# Editing a minibinder against single-stranded DNA-binding protein

The target is single-stranded DNA-binding protein: MSETVAVRGFVATEPRHLVTEGGLPITSFRLVTTRRRYNRQSSSWEDGGTNWYTVSAFRRLAVSAADCVSKGDPVLVSGRLCLREWTGEKQGMTVEIEAESIGHDLTWGRSEFTRAAGPEGGEHPPEQSGEHPGQSAAGDAVTAPGGIPVASP

The starting binder is: QSYSREEILQMFSQIFSEAEMAAMEKMYREMIEAEKRSLRERLKEEGGVSEKDIQYLLSMYDEEDGFANFMATMYEAMGEKQFRRLLRRYQ

A model of the two together, with the target as the first chain:
């Protein structure tokens, strides 16, 4: 059984995005959290810890994340927490989030939201039906470019 | 104010001993290898993800500035004193 969590942090790697041969979009990136905790006994803020997560998104969320999320971005990720044990010379545990939603953390800035609508639908009013091409559904943006991730600056 | 990979490495080499720097690198390398294995297993469980696709997704762990960013992040989160203490126990 896995728990659903919500985690705030910064995107630590340039997201990698592809669409498999079977048509499954996938996006993955590392997320780092640094939290400050208020200590009521000392009336001061303390370091609450730093955690590293691998975040994976699938399907429609993967497509949107690839378009919207970049290395360094402040984000909120909610989804299923997965702990995986590994064994060898050392035993340990890795922490992954299978994302159900991802958003920019507006504590740090602003963003614009665009709905994922289908093709520009319905008849345009005469005034709006000029030569202006409508925006397509985001499906065209998901074709896998085997892009090599760009190293930061 | 951003620092290049080389600038971060030089700054840390002036603050931490060779043994502490080696411990940082070992810690980072072990973390990365564990995370790579874990994501590979998750992708294999999904099914339909080719080895080429797996390798591309894993490439996020091989970013050139990954180690420098790890050091800077840990230092900022813990401060020099606590980070040095962690490194000594890791050795």
């Amino acid at each position: 059984m896995s728990e659903t969590v919500a985690v705030r942090g910064f995107v630590a790697t340039e997201p990698r995005h592809l669409v498999t041969e079977g048509g499954l979009p996938i996006t993955s990136f590392r997320l780092v959290t640094t939290r400050r905790r208020y200590n009521r006994q000392s009336s001061s803020w303390e370091d609450g810890g730093t955690n590293w997560y691998t975040v994976s998104a699938f399907r429609r969320l993967a497509v949107s994340a690839a378009d919207c999320v970049s290395k360094g971005d402040p984000v909120l990720v909610s989804g299923r927490l997965c702990l995986r044990e590994w064994t060898g010379e050392k035993q340990g545990m890795t922490v992954e989030i299978e994302a159900e939603s991802i958003g920019h953390d507006l504590t740090w800035g602003r963003s614009e939201f665009t709905r994922a609508a289908g093709p520009e639908g319905g008849e345009h009013p005469p005034e709006q039906s000029g030569e202006h091409p409508g925006q397509s559904a985001a499906g065209d943006a998901v074709t896998a470019p085997g892009g090599i991730p760009v190293a930061s600056p | 104010q951003s620092y290049s990979r080389e600038e971060i490495l030089q700054m840390f080499s002036q603050i931490f001993s060779e043994a502490e720097m080696a411990a940082m690198e070992k810690m980072y390398r072990e973390m990365i290898e564990a995370e790579k294995r874990s994501l590979r297993e998750r992708l294999k469980e999904e099914g339909g993800v080719s080895e080429k696709d797996i390798q591309y997704l894993l490439s996020m762990y091989d970013e050139e500035d990954g180690f420098a960013n790890f050091m800077a992040t840990m230092y900022e989160a813990m401060g020099e004193k606590q980070f040095r203490r962690l490194l000594r126990r890791y050795q």

All structures and changes in binding described here are computer predictions, not laboratory measurements.

## Along the binder's second helix

The first variant changes leucine 43 to glutamine, and predicted binding is far weaker. Leu43 only grazes the target's Ile26, while Gln43 finds no stable partner and the binder docks differently. So small a contact hardly explains the loss, though leucine may help hold the helix in place.

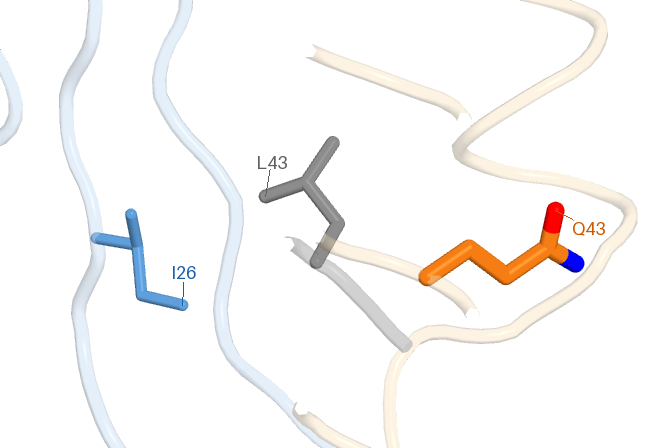
Leucine 43 to glutamine near the target's Ile26, with the old side chain gray, the new one orange and target residues blue. Dashes in these pictures mark polar contacts in a single prediction; the text follows the consensus of the predictions, so the two can differ.

Changing glutamate 46 to arginine ranks better. Glu46 lies against the target's Leu24 and Phe58. Arg46 keeps the Phe58 contact and forms a salt bridge with the target's Glu98, while the binder's Arg42 switches from Glu98 to the target's Glu96. Giving each acid its own arginine probably outweighs repulsion from the target's nearby Arg59. This variant becomes the running best.

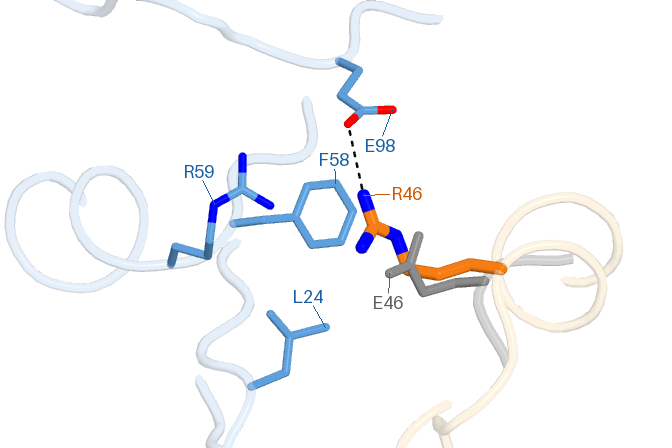
Glutamate 46 to arginine, with the target's Leu24, Phe58, Arg59 and Glu98.

The next variant pairs glutamate 35 to glutamine with serine 38 to asparagine, and it underperforms in silico. Gln35 replaces a salt bridge to the target's Arg30 with hydrogen bonds to that residue and the Trp52 backbone. Ser38 hydrogen-bonds to the target's Arg84, Thr94 and Glu96, whereas Asn38 merely rests against Arg84. Either edit could be responsible, and neither is kept.

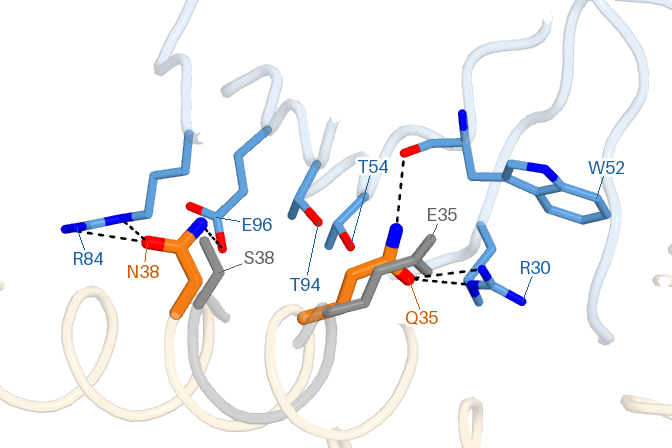
Glutamate 35 to glutamine and serine 38 to asparagine, with the target's Arg30, Trp52, Arg84, Thr94 and Glu96.

## Around the target's Arg16, Leu18 and Trp52

With leucine 57 to tyrosine, the design ranks far worse. Leu57, in helix 3, nestles among the target's Arg16, Leu18 and Ile26, and the tyrosine variant cannot be placed reliably. A larger ring with a polar tip may not fit this pocket.

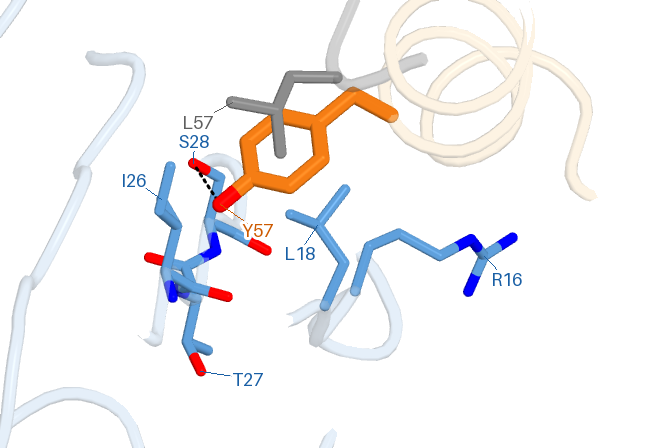
Leucine 57 to tyrosine, with the target's Arg16, Leu18 and Ile26.

Predicted binding is weaker when methionine 31 to valine is combined with threonine 73 to arginine. Both original residues, from helices 2 and 4, touch the target's Trp52. The shorter Val31 loses that contact, while Arg73 keeps it and also reaches the target's Val32. Thinner cover over the tryptophan is a plausible cause, but the edits are not tested separately.

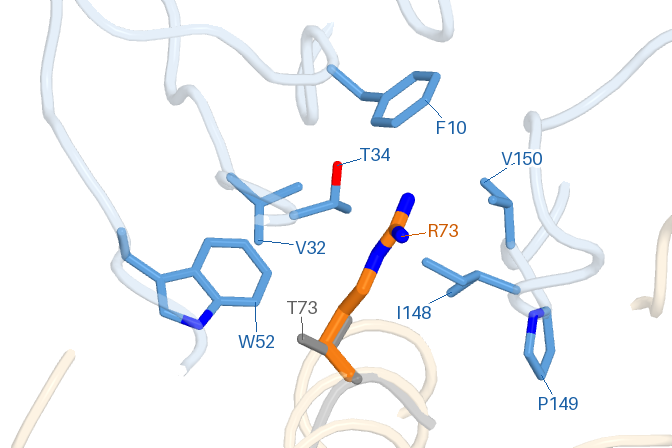
Threonine 73 to arginine near the target's Val32 and Trp52, with the old binder laid onto the new pose.

Changing tyrosine 56 to aspartate makes predicted binding much weaker. The helix 3 tyrosine spreads over the target's Arg16, His17 and Leu18, and with aspartate the docking becomes uncertain. A small acid apparently cannot replace that broad ring, even beside an arginine.

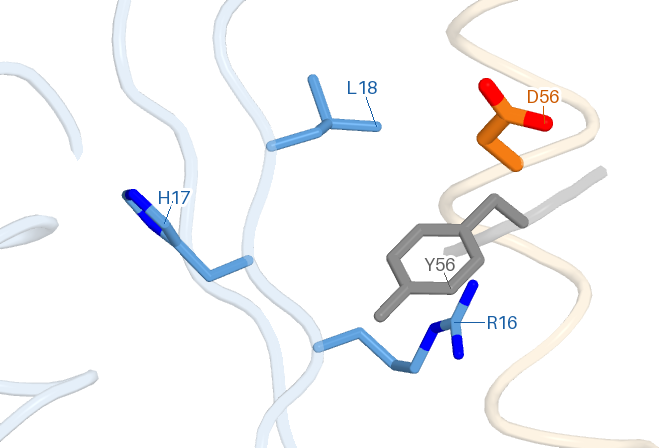
Tyrosine 56 to aspartate, with the target's Arg16, His17 and Leu18.

A variant carrying methionine 60 to isoleucine and glutamate 63 to alanine underperforms badly in silico. Ile60 retains methionine's contacts with the target's Arg16, Ser28 and Phe29. In the following loop, Ala63 gives up everything glutamate provides: salt bridges to the target's Arg16 and Lys71, a hydrogen bond to the Glu14 backbone and contact with Thr13. The contacts point toward position 63, although this pair alone cannot settle it.

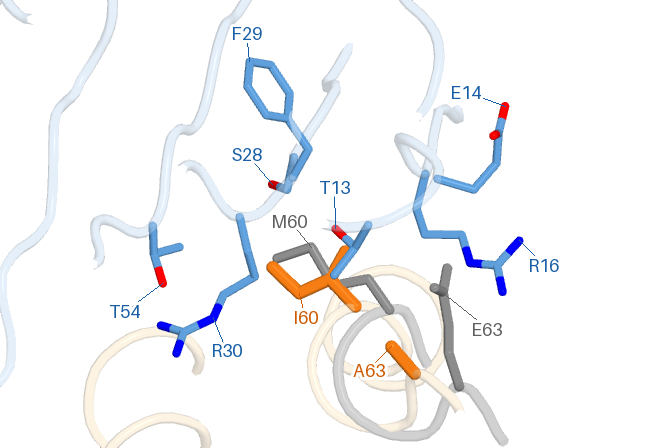
Methionine 60 to isoleucine and glutamate 63 to alanine, with the target's Thr13, Glu14, Arg16, Ser28 and Phe29.

Arginine 46 to tyrosine, together with serine 59 to histidine, ranks far worse. Tyr46 lies against the target's Leu24 and Phe58 but cannot form the salt bridge to Glu98. In helix 3, His59 touches the target's Arg16 without serine's hydrogen bonds, and the binder's Glu63 loses its bridge to that arginine. Polar pairings disappear at both sites, so either may matter.

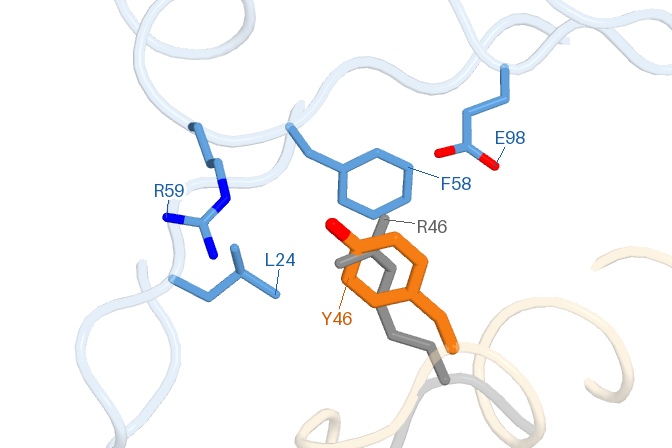
Arginine 46 to tyrosine, with the target's Leu24, Phe58, Arg59 and Glu98.

Combining glutamate 35 to glutamine with aspartate 53 to tryptophan leaves predicted binding far weaker. In the running best, Glu35 pairs with the target's Arg30, and Asp53 of helix 3 sits against the target's Leu18. The variant has no dependable docked position, so its contacts cannot be read. Crowding by the bulky tryptophan is one possibility.

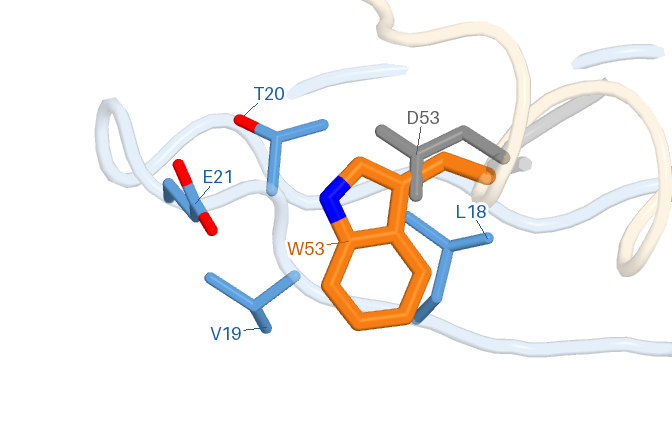
Aspartate 53 to tryptophan, with the target's Leu18, Val19, Thr20 and Glu21.

## Charged contacts and the edges of the interface

Alanine 34 to aspartate with glutamate 35 to aspartate ranks about the same as the running best. Asp34 touches the target's Trp86 as alanine does, and the shorter Asp35 still bridges to the target's Arg30. Preserving both contacts likely explains the tie, and the edits are not carried forward.

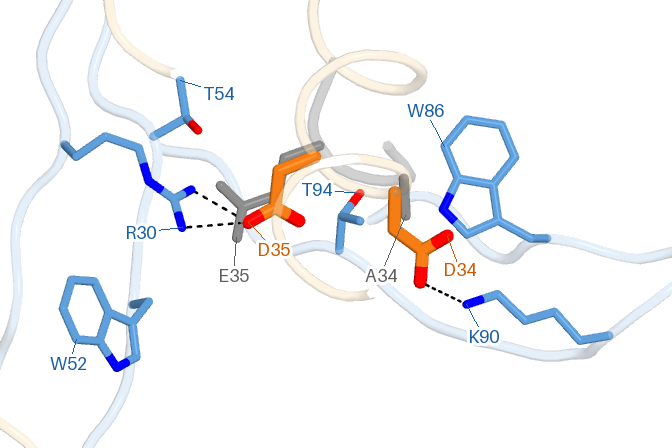
Alanine 34 to aspartate and glutamate 35 to aspartate, with the target's Arg30 and Trp86.

On its own, glutamate 63 to alanine ranks far worse. The loop again loses its links to the target's Thr13, Glu14, Arg16 and Lys71, and the binder's Ser59 loses its backbone hydrogen bond to Arg16. This edit is thus enough for a large drop without any change at position 60. The glutamate seems to anchor the loop to a positively charged patch.

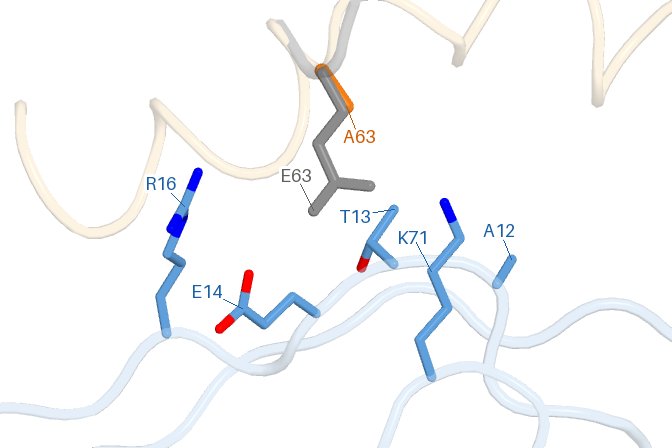
Glutamate 63 to alanine, with the target's Thr13, Glu14, Arg16 and Lys71.

Predicted binding is much weaker with glutamate 41 to proline and glutamine 82 to methionine. Pro41 cannot keep glutamate's salt bridge to the target's Arg84, and the binder's Ser38 and Glu45 lose their bonds to that arginine too. Position 82, in helix 5, only trades a glancing contact with the target's Arg36 for one with Asp47. Proline lacks a backbone amide hydrogen and may distort helix 2, though its effect is not isolated.

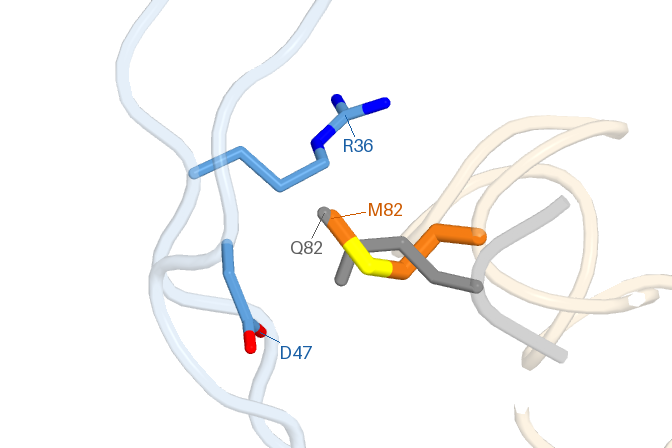
Glutamine 82 to methionine, with the target's Arg36 and Asp47.

Glutamate 30 to methionine, paired with methionine 74 to glutamate, outperforms the running best in silico. In helix 2, Met30 keeps contact with the target's Trp86, reaches Lys90 and removes a negative charge from beside the target's Glu89. In helix 4, Glu74 stays against the target's Thr50 and adds hydrogen bonds to it and Trp52. Less repulsion, the new bonds or both could account for the gain. The pair joins Arg46 in the new running best.

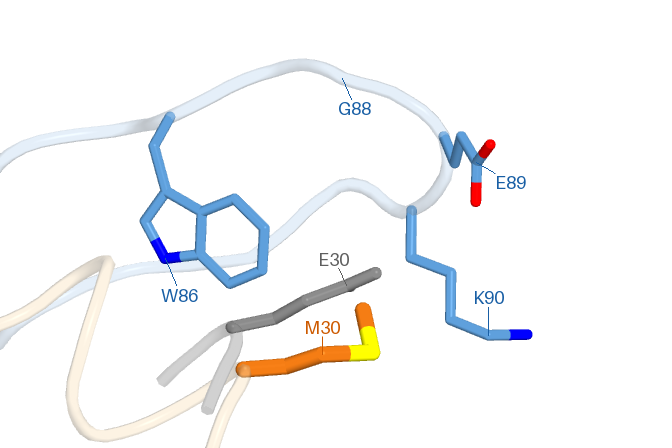
Glutamate 30 to methionine, with the target's Trp86, Glu89 and Lys90.

Glutamate 35 to glutamine alone leaves predicted binding about the same and is not kept. Hydrogen bonds to the target's Arg30 and the Trp52 backbone seem to compensate for the lost salt bridge. This casts suspicion on the binder's Asn38 and Trp53 in the earlier pairs, although the background has since changed.

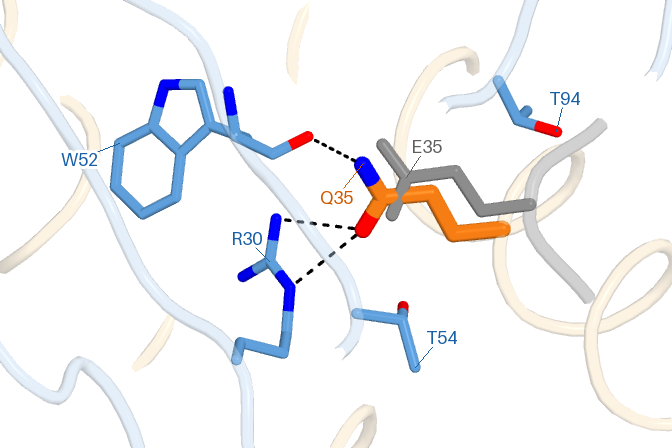
Glutamate 35 to glutamine, with the target's Arg30, Trp52, Thr54 and Thr94.

Changing valine 49 to phenylalanine makes little difference to the ranking. From the loop between helices 2 and 3, Phe49 keeps valine's contact with the target's Ile26 and extends to Thr20. The site appears to have room for a ring without rewarding it, so valine stays.

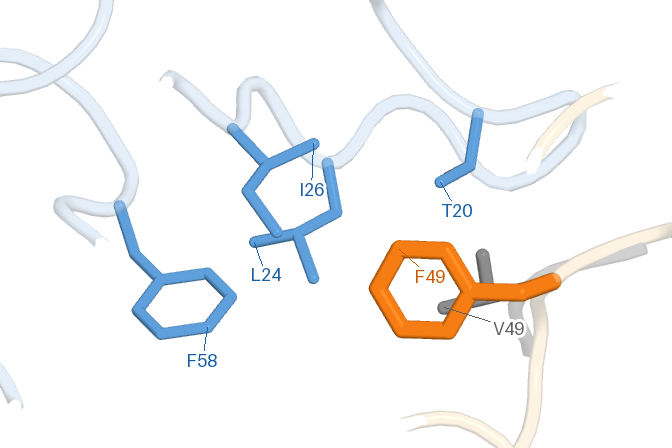
Valine 49 to phenylalanine, with the target's Thr20, Leu24, Ile26 and Phe58.

## What the target wants from a binder

The best design overall carries glutamate 46 to arginine, glutamate 30 to methionine and methionine 74 to glutamate. It ranks far better than the start and has a confidently predicted interface.

Its sequence is: QSYSREEILQMFSQIFSEAEMAAMEKMYRMMIEAEKRSLRERLKERGGVSEKDIQYLLSMYDEEDGFANFMATEYEAMGEKQFRRLLRRYQ

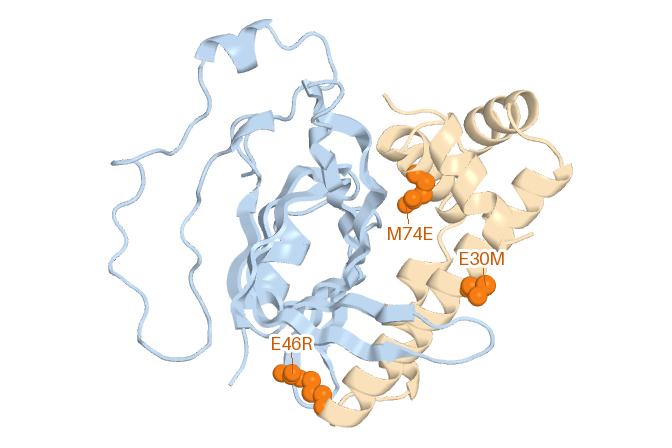
The final complex, with the target pale blue, the binder pale orange and side chains that differ from the start as orange spheres.

The predictions favor a binder that keeps aromatic Tyr56 and aliphatic Leu57 against the target's Arg16 and Leu18, with Glu63 pairing with the target's Arg16 and Lys71. In helix 2, they favor Leu43 and an arginine at 46 facing the target's Glu98. Methionine at 30, by the target's Trp86, and glutamate at 74, by its Thr50 and Trp52, are favored as a pair. Combined edits suggest, less firmly, keeping the binder's Met31 against Trp52 and small hydrogen-bonding serines at 38 and 59.

Binder position 35 tolerates acidic or neutral polar partners for the target's Arg30, and position 49 accepts a small or large hydrophobic side chain. The predictions argue against glutamine at 43, aspartate at 56, tyrosine at 57 and alanine at 63, and probably against tryptophan at 53 and proline at 41.